The target is a CUB domain of rat cubilin: CGGRIMTDSSDTIFSPLYPHNYLHNQNCSWIIEAQPPFNHITLSFTHFQLQNSTDCTRDFVEILDGNDYDAPVQGRYCGFSLPHPIISFGNALTVRFVTDSTRSFEGFRAIYSAS

The starting binder is a nanobody: QVQLVESGGGLVQAGGSLRLSCAASGSISSILRMGWYRQAPGKQRDFLAVIYFNGNTFYADSVKGRFTISRDNAKNTAYLQMNSLKVEDTAVYYCAASLFSRLGEMYWGQGTQVTVSS

In silico complex, binder last:
């Protein structure tokens, strides 16, 4: 699950098995980079349903503002509320999907766009 | 509304240094991140650096080691220290910022000219 994406347009990423419940013990990463002449990636969620926990320490989607794992964390999300749209500061976002050994839900559907 | 005003641009000889400032004002709740882009004539805007409220930073490879971003959260101001300047660094430098409350949006300054002469 996951991968490296170079894009000049829009497409969709999903949690594994979406819209069925996601798997336990997942660690997926999407590195999404805008192709020139585009400078930014916008990410919008159209579905979001993850196991809730204090500080999202169990199941979560984590957005990094950059193209590697050292990039600043823009946010970490769990539960059933849709995250608001997110724009990268530079030309890339990294999306991590991490799940623990218990409880799963429908997961997420998100649209990325180069701009 | 958030307004960003850049300052500190100007003319400098190659090998020299400049410090840019970006002050944010207006309807500011809390600024998640501030950073810098530049645009040379006829070229695309290039990302340079970003600093988050918690102090975490990220740099473009082209300026790593030469440029340092910092911020003063009390003044809602970010700084870009530019050392070892090259003629290739000549551009208009733009500040940008995002608020915690509006993560899908970026606010932009008007830009400040930096010219590096040989």
């Amino acid at each position: 699950c996951g991968g490296r994406i170079m894009t000049d347009s829009s497409d969709t990423i999903f949690s594994p098995l979406y819209p069925h419940n996601y798997l336990h013990n997942q660690n997926c990463s999407w590195i999404i980079e805008a192709q020139p002449p585009f400078n930014h990636i916008t990410l919008s969620f159209t579905h979001f349903q993850l196991q809730n926990s204090t500080d999202c320490t169990r199941d979560f989607v984590e957005i990094l503002d950059g193209n590697d794992y050292d990039a600043p964390v823009q946010g970490r999300y769990c539960g059933f509320s849709l995250p608001h749209p997110i724009i990268s500061f530079g030309n890339a976002l990294t999306v991590r999907f991490v799940t623990d050994s218990t409880r799963s839900f429908e997961g997420f559907r998100a649209i990325y766009s180069a701009s | 509304q958030v307004q960003l005003v850049e300052s500190g641009g100007g003319l400098v000889q190659a090998g020299g240094s400049l410090r840019l400032s970006c002050a944010a004002s207006g309807s500011i709740s809390s600024i998640l991140r501030m950073g810098w882009y530049r645009q040379a004539p006829g070229k695309q805007r290039d990302f340079l650096a970003v600093i988050y409220f918690n102090g975490n930073t990220f740099y473009a490879d082209s300026v790593k080691g030469r440029f340092t971003i910092s911020r003063d959260n009390a003044k809602n101001t970010a700084y870009l220290q530019m050392n070892s300047l090259k003629v290739e660094d000549t551009a208009v430098y733009y500040c940008a910022a995002s608020l915690f409350s509006r993560l899908g949006e970026m606010y932009w300054g008007q830009g400040t000219q930096v010219t590096v002469s040989s």

We number each chain sequentially, without an antibody scheme. The site comprises the target's strand residues N39, H40, D65 and Q74, and its loop residues P36, P37, P72, V73 and P85 through G90. The binder meets it with all three CDRs and with framework residues Y37, Q44 and F47. Every structure and binding effect here is inferred by computation rather than observed. Each round makes replacements in the incumbent, the best binder so far.

We begin with L103H/M106Y in CDR3. L103 forms a backbone hydrogen bond with the target's I87, and M106 rests against target residues H40, I87 and F89. Against the incumbent, the pair is predicted to leave a far poorer binder. No reliable complex emerges. A rigid ring may fit badly where methionine could bend, but either replacement could be responsible.

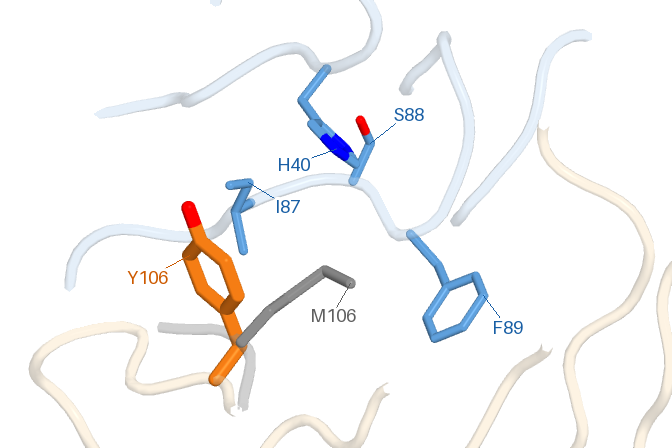
M106Y on the earlier pose near target H40, I87 and F89, with the old side chain gray, the new one orange and the target blue. The close-ups each come from a single predicted structure, whose polar contacts are dashed; the text goes by what most predictions agree on, which may be fewer bonds.

Round two is T57I/E105L. T57, in CDR2, only grazes the target's P72, and E105, in CDR3, only grazes its I87. If these go ahead, the incumbent is expected to remain much the better binder. The variant cannot be placed with confidence, which such marginal contacts do not explain.

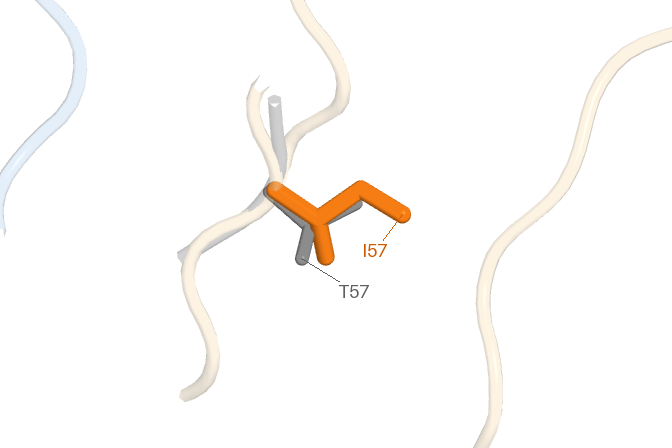
T57I on the earlier pose, with no target residue close enough to draw.

Next comes R33L, in CDR1. The arginine forms a salt bridge with the target's D65, hydrogen-bonds to its I87 backbone and leans on its F89. In the prediction, this replacement strongly disfavors binding. No dependable pose remains, probably because leucine supplies neither the charge nor the hydrogen bond.

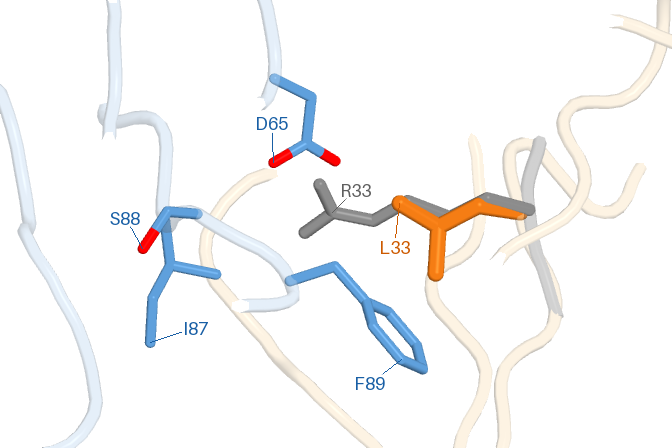
R33L on the earlier pose, near target D65, I87 and F89.

Round four is Y52N/L103A/G104Q. Y52, in CDR2, hydrogen-bonds to the target's D65 and also lies against its P72 and Q74. L103 and G104 bond through their backbones to the target's I87 and P85. The computed result is much weaker binding, with no trustworthy complex. Shrinking the tyrosine and leucine plausibly removes useful surface, though we cannot separate the three effects.

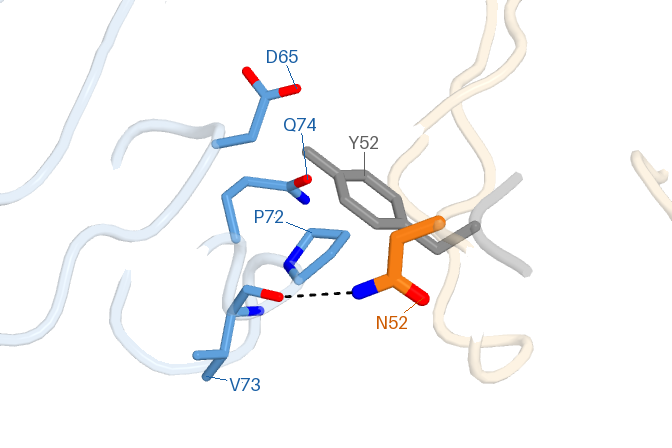
Y52N, with target D65, P72, V73 and Q74.

Now take L103G alone, at the residue whose backbone pairs with the target's I87. It is predicted to leave a poorer binder than the incumbent. The hydrogen bond survives, but the binder's F58 loses the target's D68, and its M106 loses the target's H40. Glycine's flexibility may loosen the loop: a side chain can matter even where the backbone makes the bond.

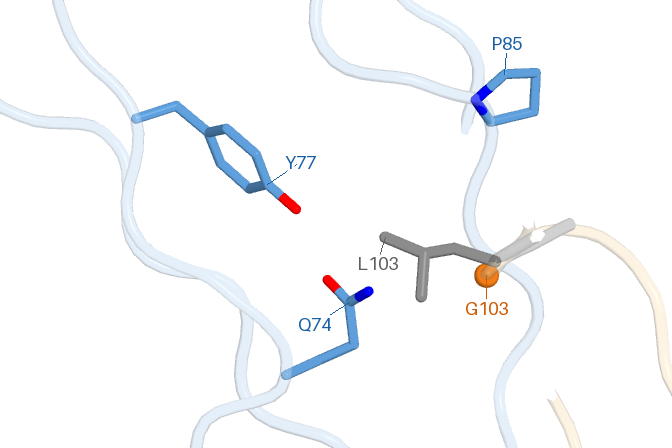
L103G, with target Q74, Y77 and P85.

Round six is N56D/G104E. N56, in CDR2, touches the target's P72, and G104 has its backbone bond to the target's P85. With these in place, the incumbent is predicted to be outperformed, so we carry both forward. D56 keeps the proline contact, while E104 keeps the bond and also settles against P85. That added surface may help, though neither replacement is tested alone.

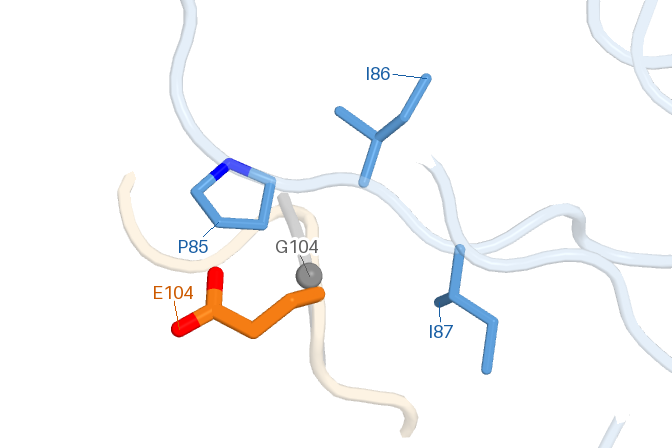
G104E, with target P85, I86 and I87.

We turn to M106L, where methionine touches the target's H40, I87 and F89. This replacement is modelled to favor binding, and it joins the incumbent. Leucine retains only the F89 contact, so the gain is not a matter of touching more residues. Perhaps a compact, less flexible hydrocarbon sits against that ring at a lower cost in lost motion.

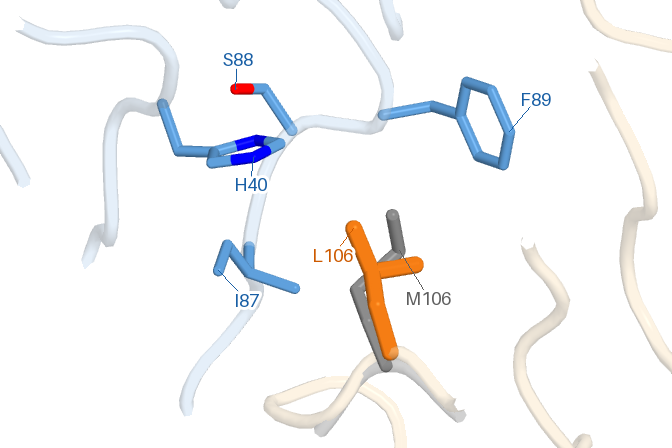
M106L, with target H40, I87, S88 and F89.

Round eight, L106K, changes that same leucine beside the target's F89. Binding is computed to be much weaker. The binder adopts a different pose, with K106 forming a salt bridge to the target's D70 and a hydrogen bond to its backbone. The charge is probably unwelcome in the original nonpolar setting, and a new salt bridge need not mean a better design.

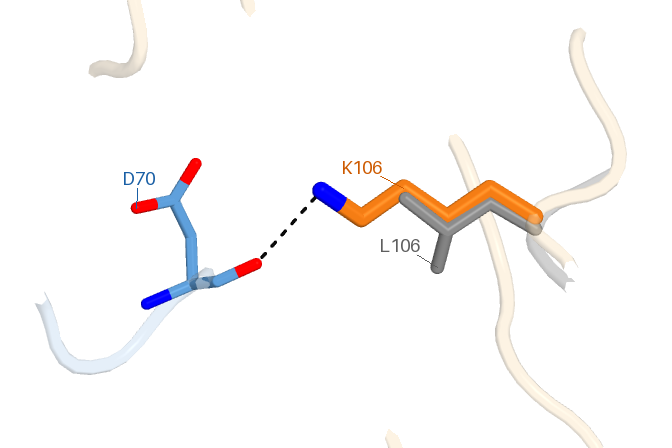
L106K beside target D70, with the old binder laid onto the new pose.

Round nine combines G35R/Y52H/T57P. G35 and T57 brush the target's F89 and P72 respectively, while Y52 engages its D65, P72 and Q74. The set is predicted to leave a far poorer binder, and no convincing pose is found. Arginine may crowd F89, histidine may fall short of D65, and proline may distort CDR2.

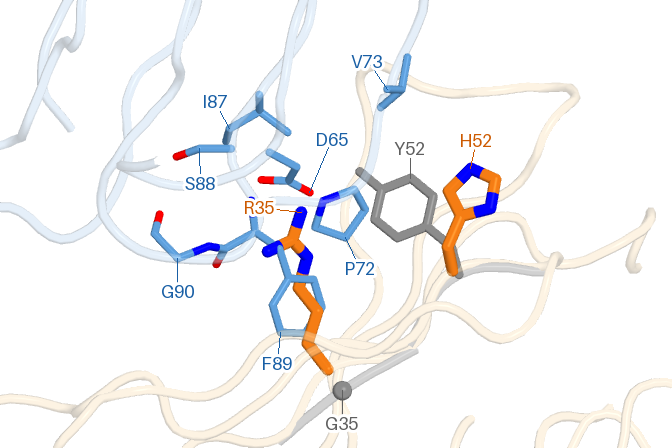
Y52H and G35R on the earlier pose, near target D65, P72 and F89.

Next is R33S/D56M/T57V. R33 holds the salt bridge to the target's D65, while D56 and, faintly, T57 meet its P72. Should these go ahead, we expect the incumbent to stay far ahead. S33 merely skims F89 on the target, M56 keeps P72, and V57 makes no lasting contact. Other contacts shift, including a new hydrogen bond between the binder's R45 and the target's N39. Losing the arginine is the likeliest cause, given round three.

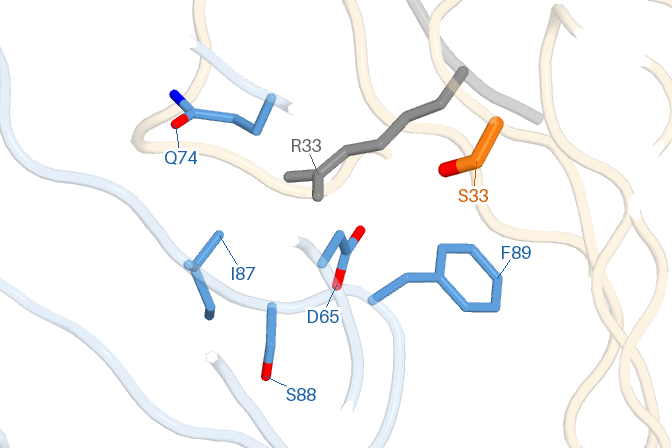
R33S, with target D65, Q74, I87 and F89.

Round eleven is Y52W/F58L/E105L. Y52 hydrogen-bonds to the target's D65, F58 spreads across its G66, D68, A71 and P72, and E105 grazes its I87. Together the replacements are predicted to disfavor binding. W52 still touches D65 and P72 but hydrogen-bonds to Q74 instead, and L58 and L105 hardly reach the target. The lost bond to D65 may matter, though it is not isolated.

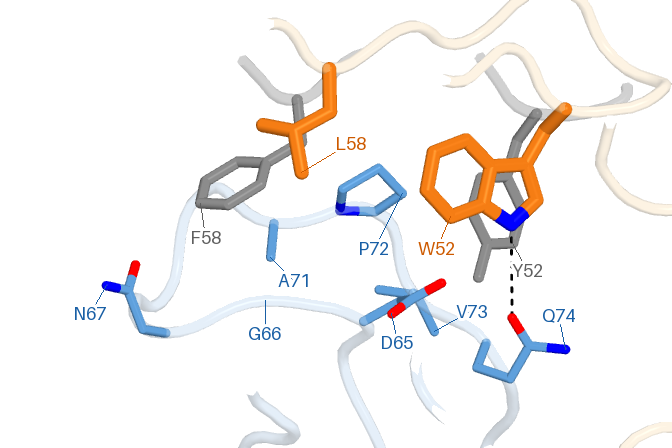
Y52W and F58L, with target D65, G66, A71, P72 and Q74.

With R33K/Y52G, we change both residues that bond to the target's D65. Computation gives weaker binding. Lysine preserves the salt bridge and the bond to the target's I87 backbone, and adds one to its Q74, whereas G52 scarcely reaches its P72. Since lysine covers the arginine's contacts, suspicion falls mainly on the missing tyrosine.

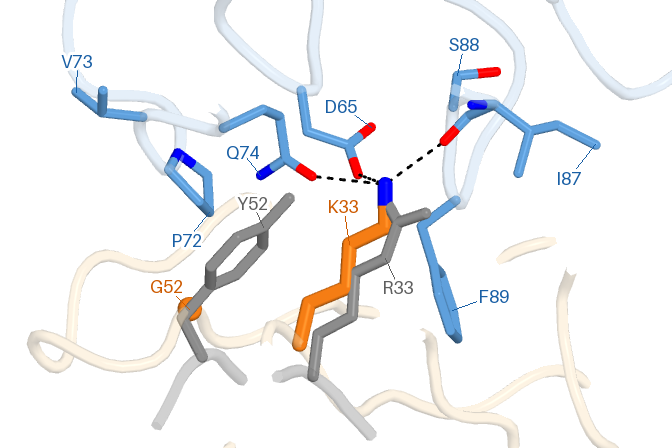
R33K and Y52G, with target D65, P72, Q74, I87 and F89.

Round thirteen is F58I/L103Y. F58 covers the target patch from G66 to P72, and L103 now rests on the target's I86 as well as bonding to I87. The prediction is a far poorer binder than the incumbent. I58 keeps only P72, Y103 retains the leucine's contacts, and the binder's Y52 loses the target's Q74. Side-chain shape may be at fault, but the contacts do not account for so large a drop.

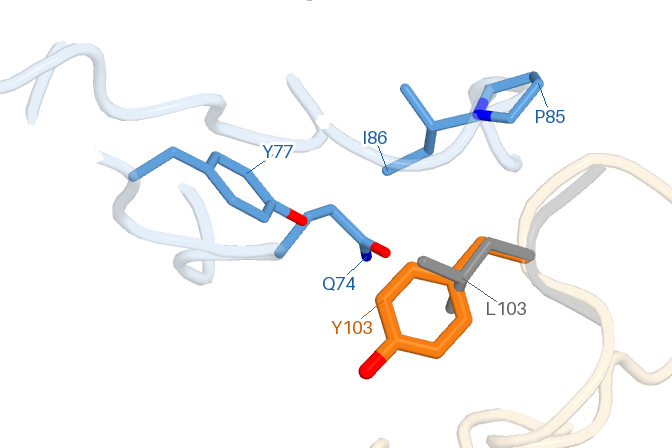
L103Y, with target Q74, Y77, P85 and I86.

Then comes L32N/V50L/F58L. L32, in CDR1, has no consistent contact, V50, in CDR2, touches the target's F89, and F58 covers the patch around its P72. With these, the incumbent is predicted to be overtaken, and all three are kept. N32 stays clear of the target, L50 reaches its D65 as well as F89, and L58 keeps only P72. The longer leucine at 50 may fill space better, but credit belongs to the set. Notice that F58L also appeared in a losing combination.

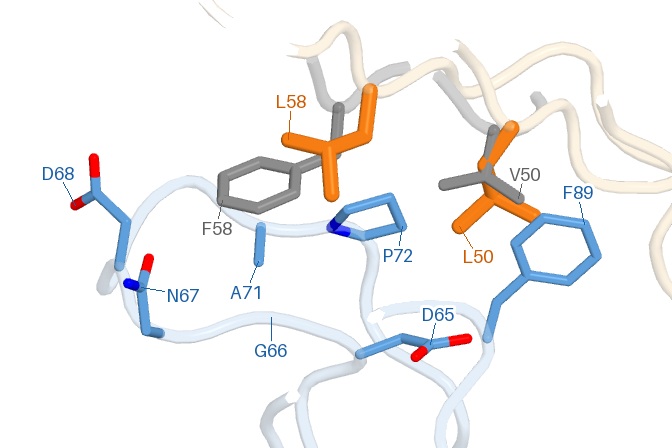
F58L and V50L, with target D65, D68, P72 and F89.

Round fifteen is L50I/A97G/E104R. L50 spans the target's D65 and F89, A97 in CDR3 brushes its F89, and E104 lies against its P85. In the model, these strongly disfavor binding, and the complex is uncertain. Altered branching, a looser CDR3 or the charge reversal could each contribute.

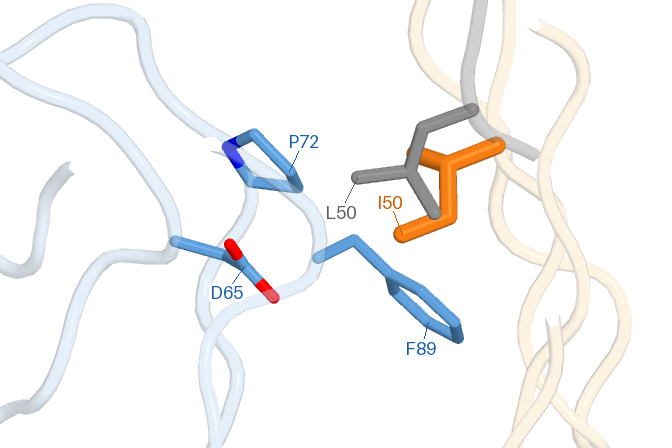
L50I on the incumbent's pose, with target D65, P72 and F89.

Now consider L103R/L106K. L103 meets the target's I86 and I87, and L106 currently touches its I87 and F89. Computed binding is much weaker, with no credible pose. Both replacements bring charge to nonpolar surfaces, and round eight suggests that the lysine alone could suffice.

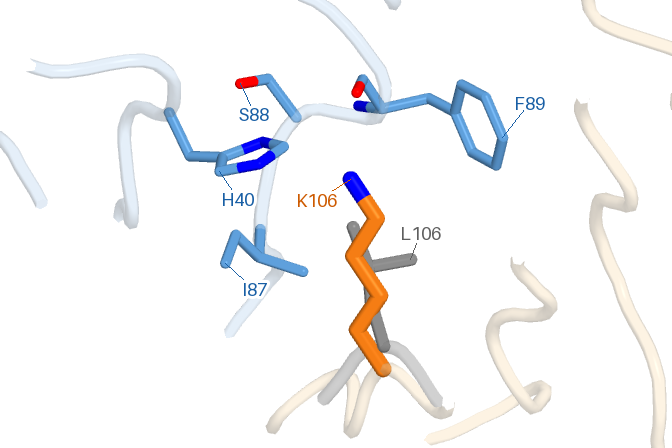
L106K on the earlier pose, near target H40, I87 and F89.

Round seventeen is L106Y alone, at the leucine against the target's I87 and F89. It is predicted to leave a far poorer binder, again without a reliable placement. Because methionine and leucine both fit here, the space probably suits an aliphatic chain and cannot take a bulky ring with a hydroxyl.

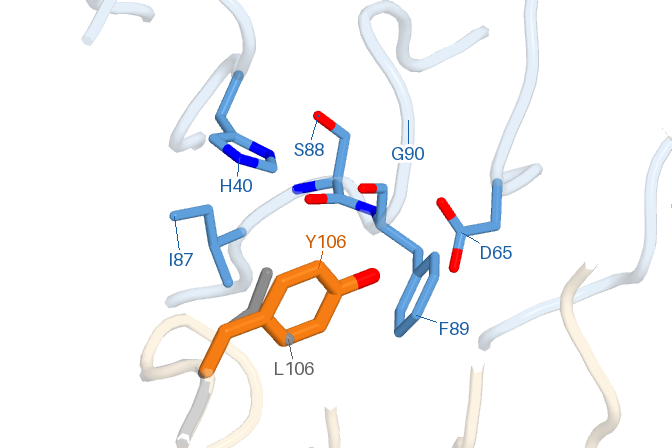
L106Y on the earlier pose, near target H40, D65, I87 and F89.

Round eighteen is R33L/L103P/E104G. R33 bonds to the target's D65 and I87, L103 meets its I86 and I87, and E104 touches its P85. If these go ahead, the incumbent is expected to remain much the stronger binder. No well-defined complex forms. R33L was already damaging alone, and proline lacks the backbone NH that pairing with I87 may require.

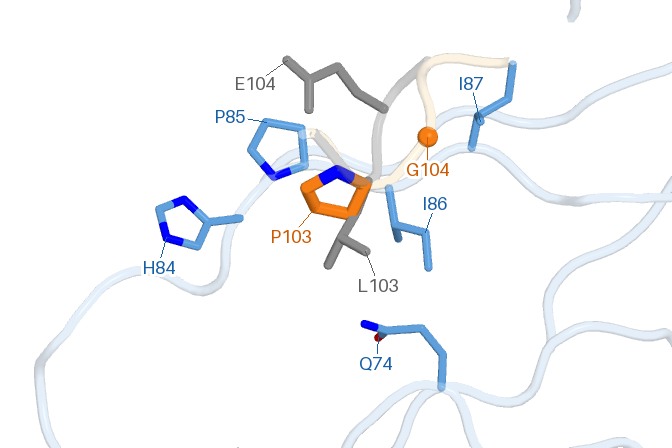
L103P and E104G on the earlier pose, near target P85, I86 and I87.

The best design overall therefore comes from round fourteen and carries L32N/V50L/N56D/F58L/G104E/M106L. It is predicted to bind far better than the start, through a confidently modelled interface. Its sequence is: QVQLVESGGGLVQAGGSLRLSCAASGSISSINRMGWYRQAPGKQRDFLALIYFNGDTLYADSVKGRFTISRDNAKNTAYLQMNSLKVEDTAVYYCAASLFSRLEELYWGQGTQVTVSS

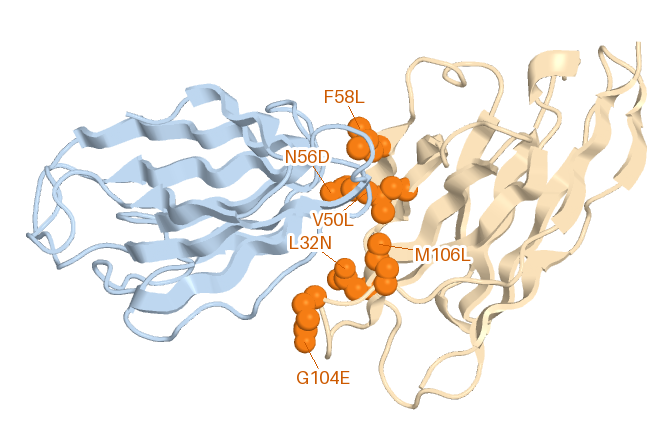
The whole final complex, with the target pale blue, the binder pale orange and side chains that differ from the start as orange spheres.

So what does this target want? The predictions favor a largely nonpolar surround for its F89, supplied by the binder's Y37, F47, L50, A96 and L106. Y37 also hydrogen-bonds to the F89 backbone, although the framework contacts were never varied. Position 106 gives the clearest lesson: leucine is preferred to methionine, and both are far preferred to lysine or tyrosine.

At the target's D65, the predictions favor a long, positive side chain at binder position 33 and a tyrosine at 52. Arginine is the supported choice at 33, though lysine can make the same bonds. Along the target's P85 to I87, they favor leucine at binder position 103, with its backbone bond intact, and accept glutamate at 104. Near the target's P72, the binder's D56 and L58 work within their combinations, without evidence that either helps alone.

What the predictions advise against is removing the charge at binder position 33, putting charge or a bulky ring at 106, and placing glycine at 103. Every variant that replaces Y52 also fares worse, though always alongside other replacements.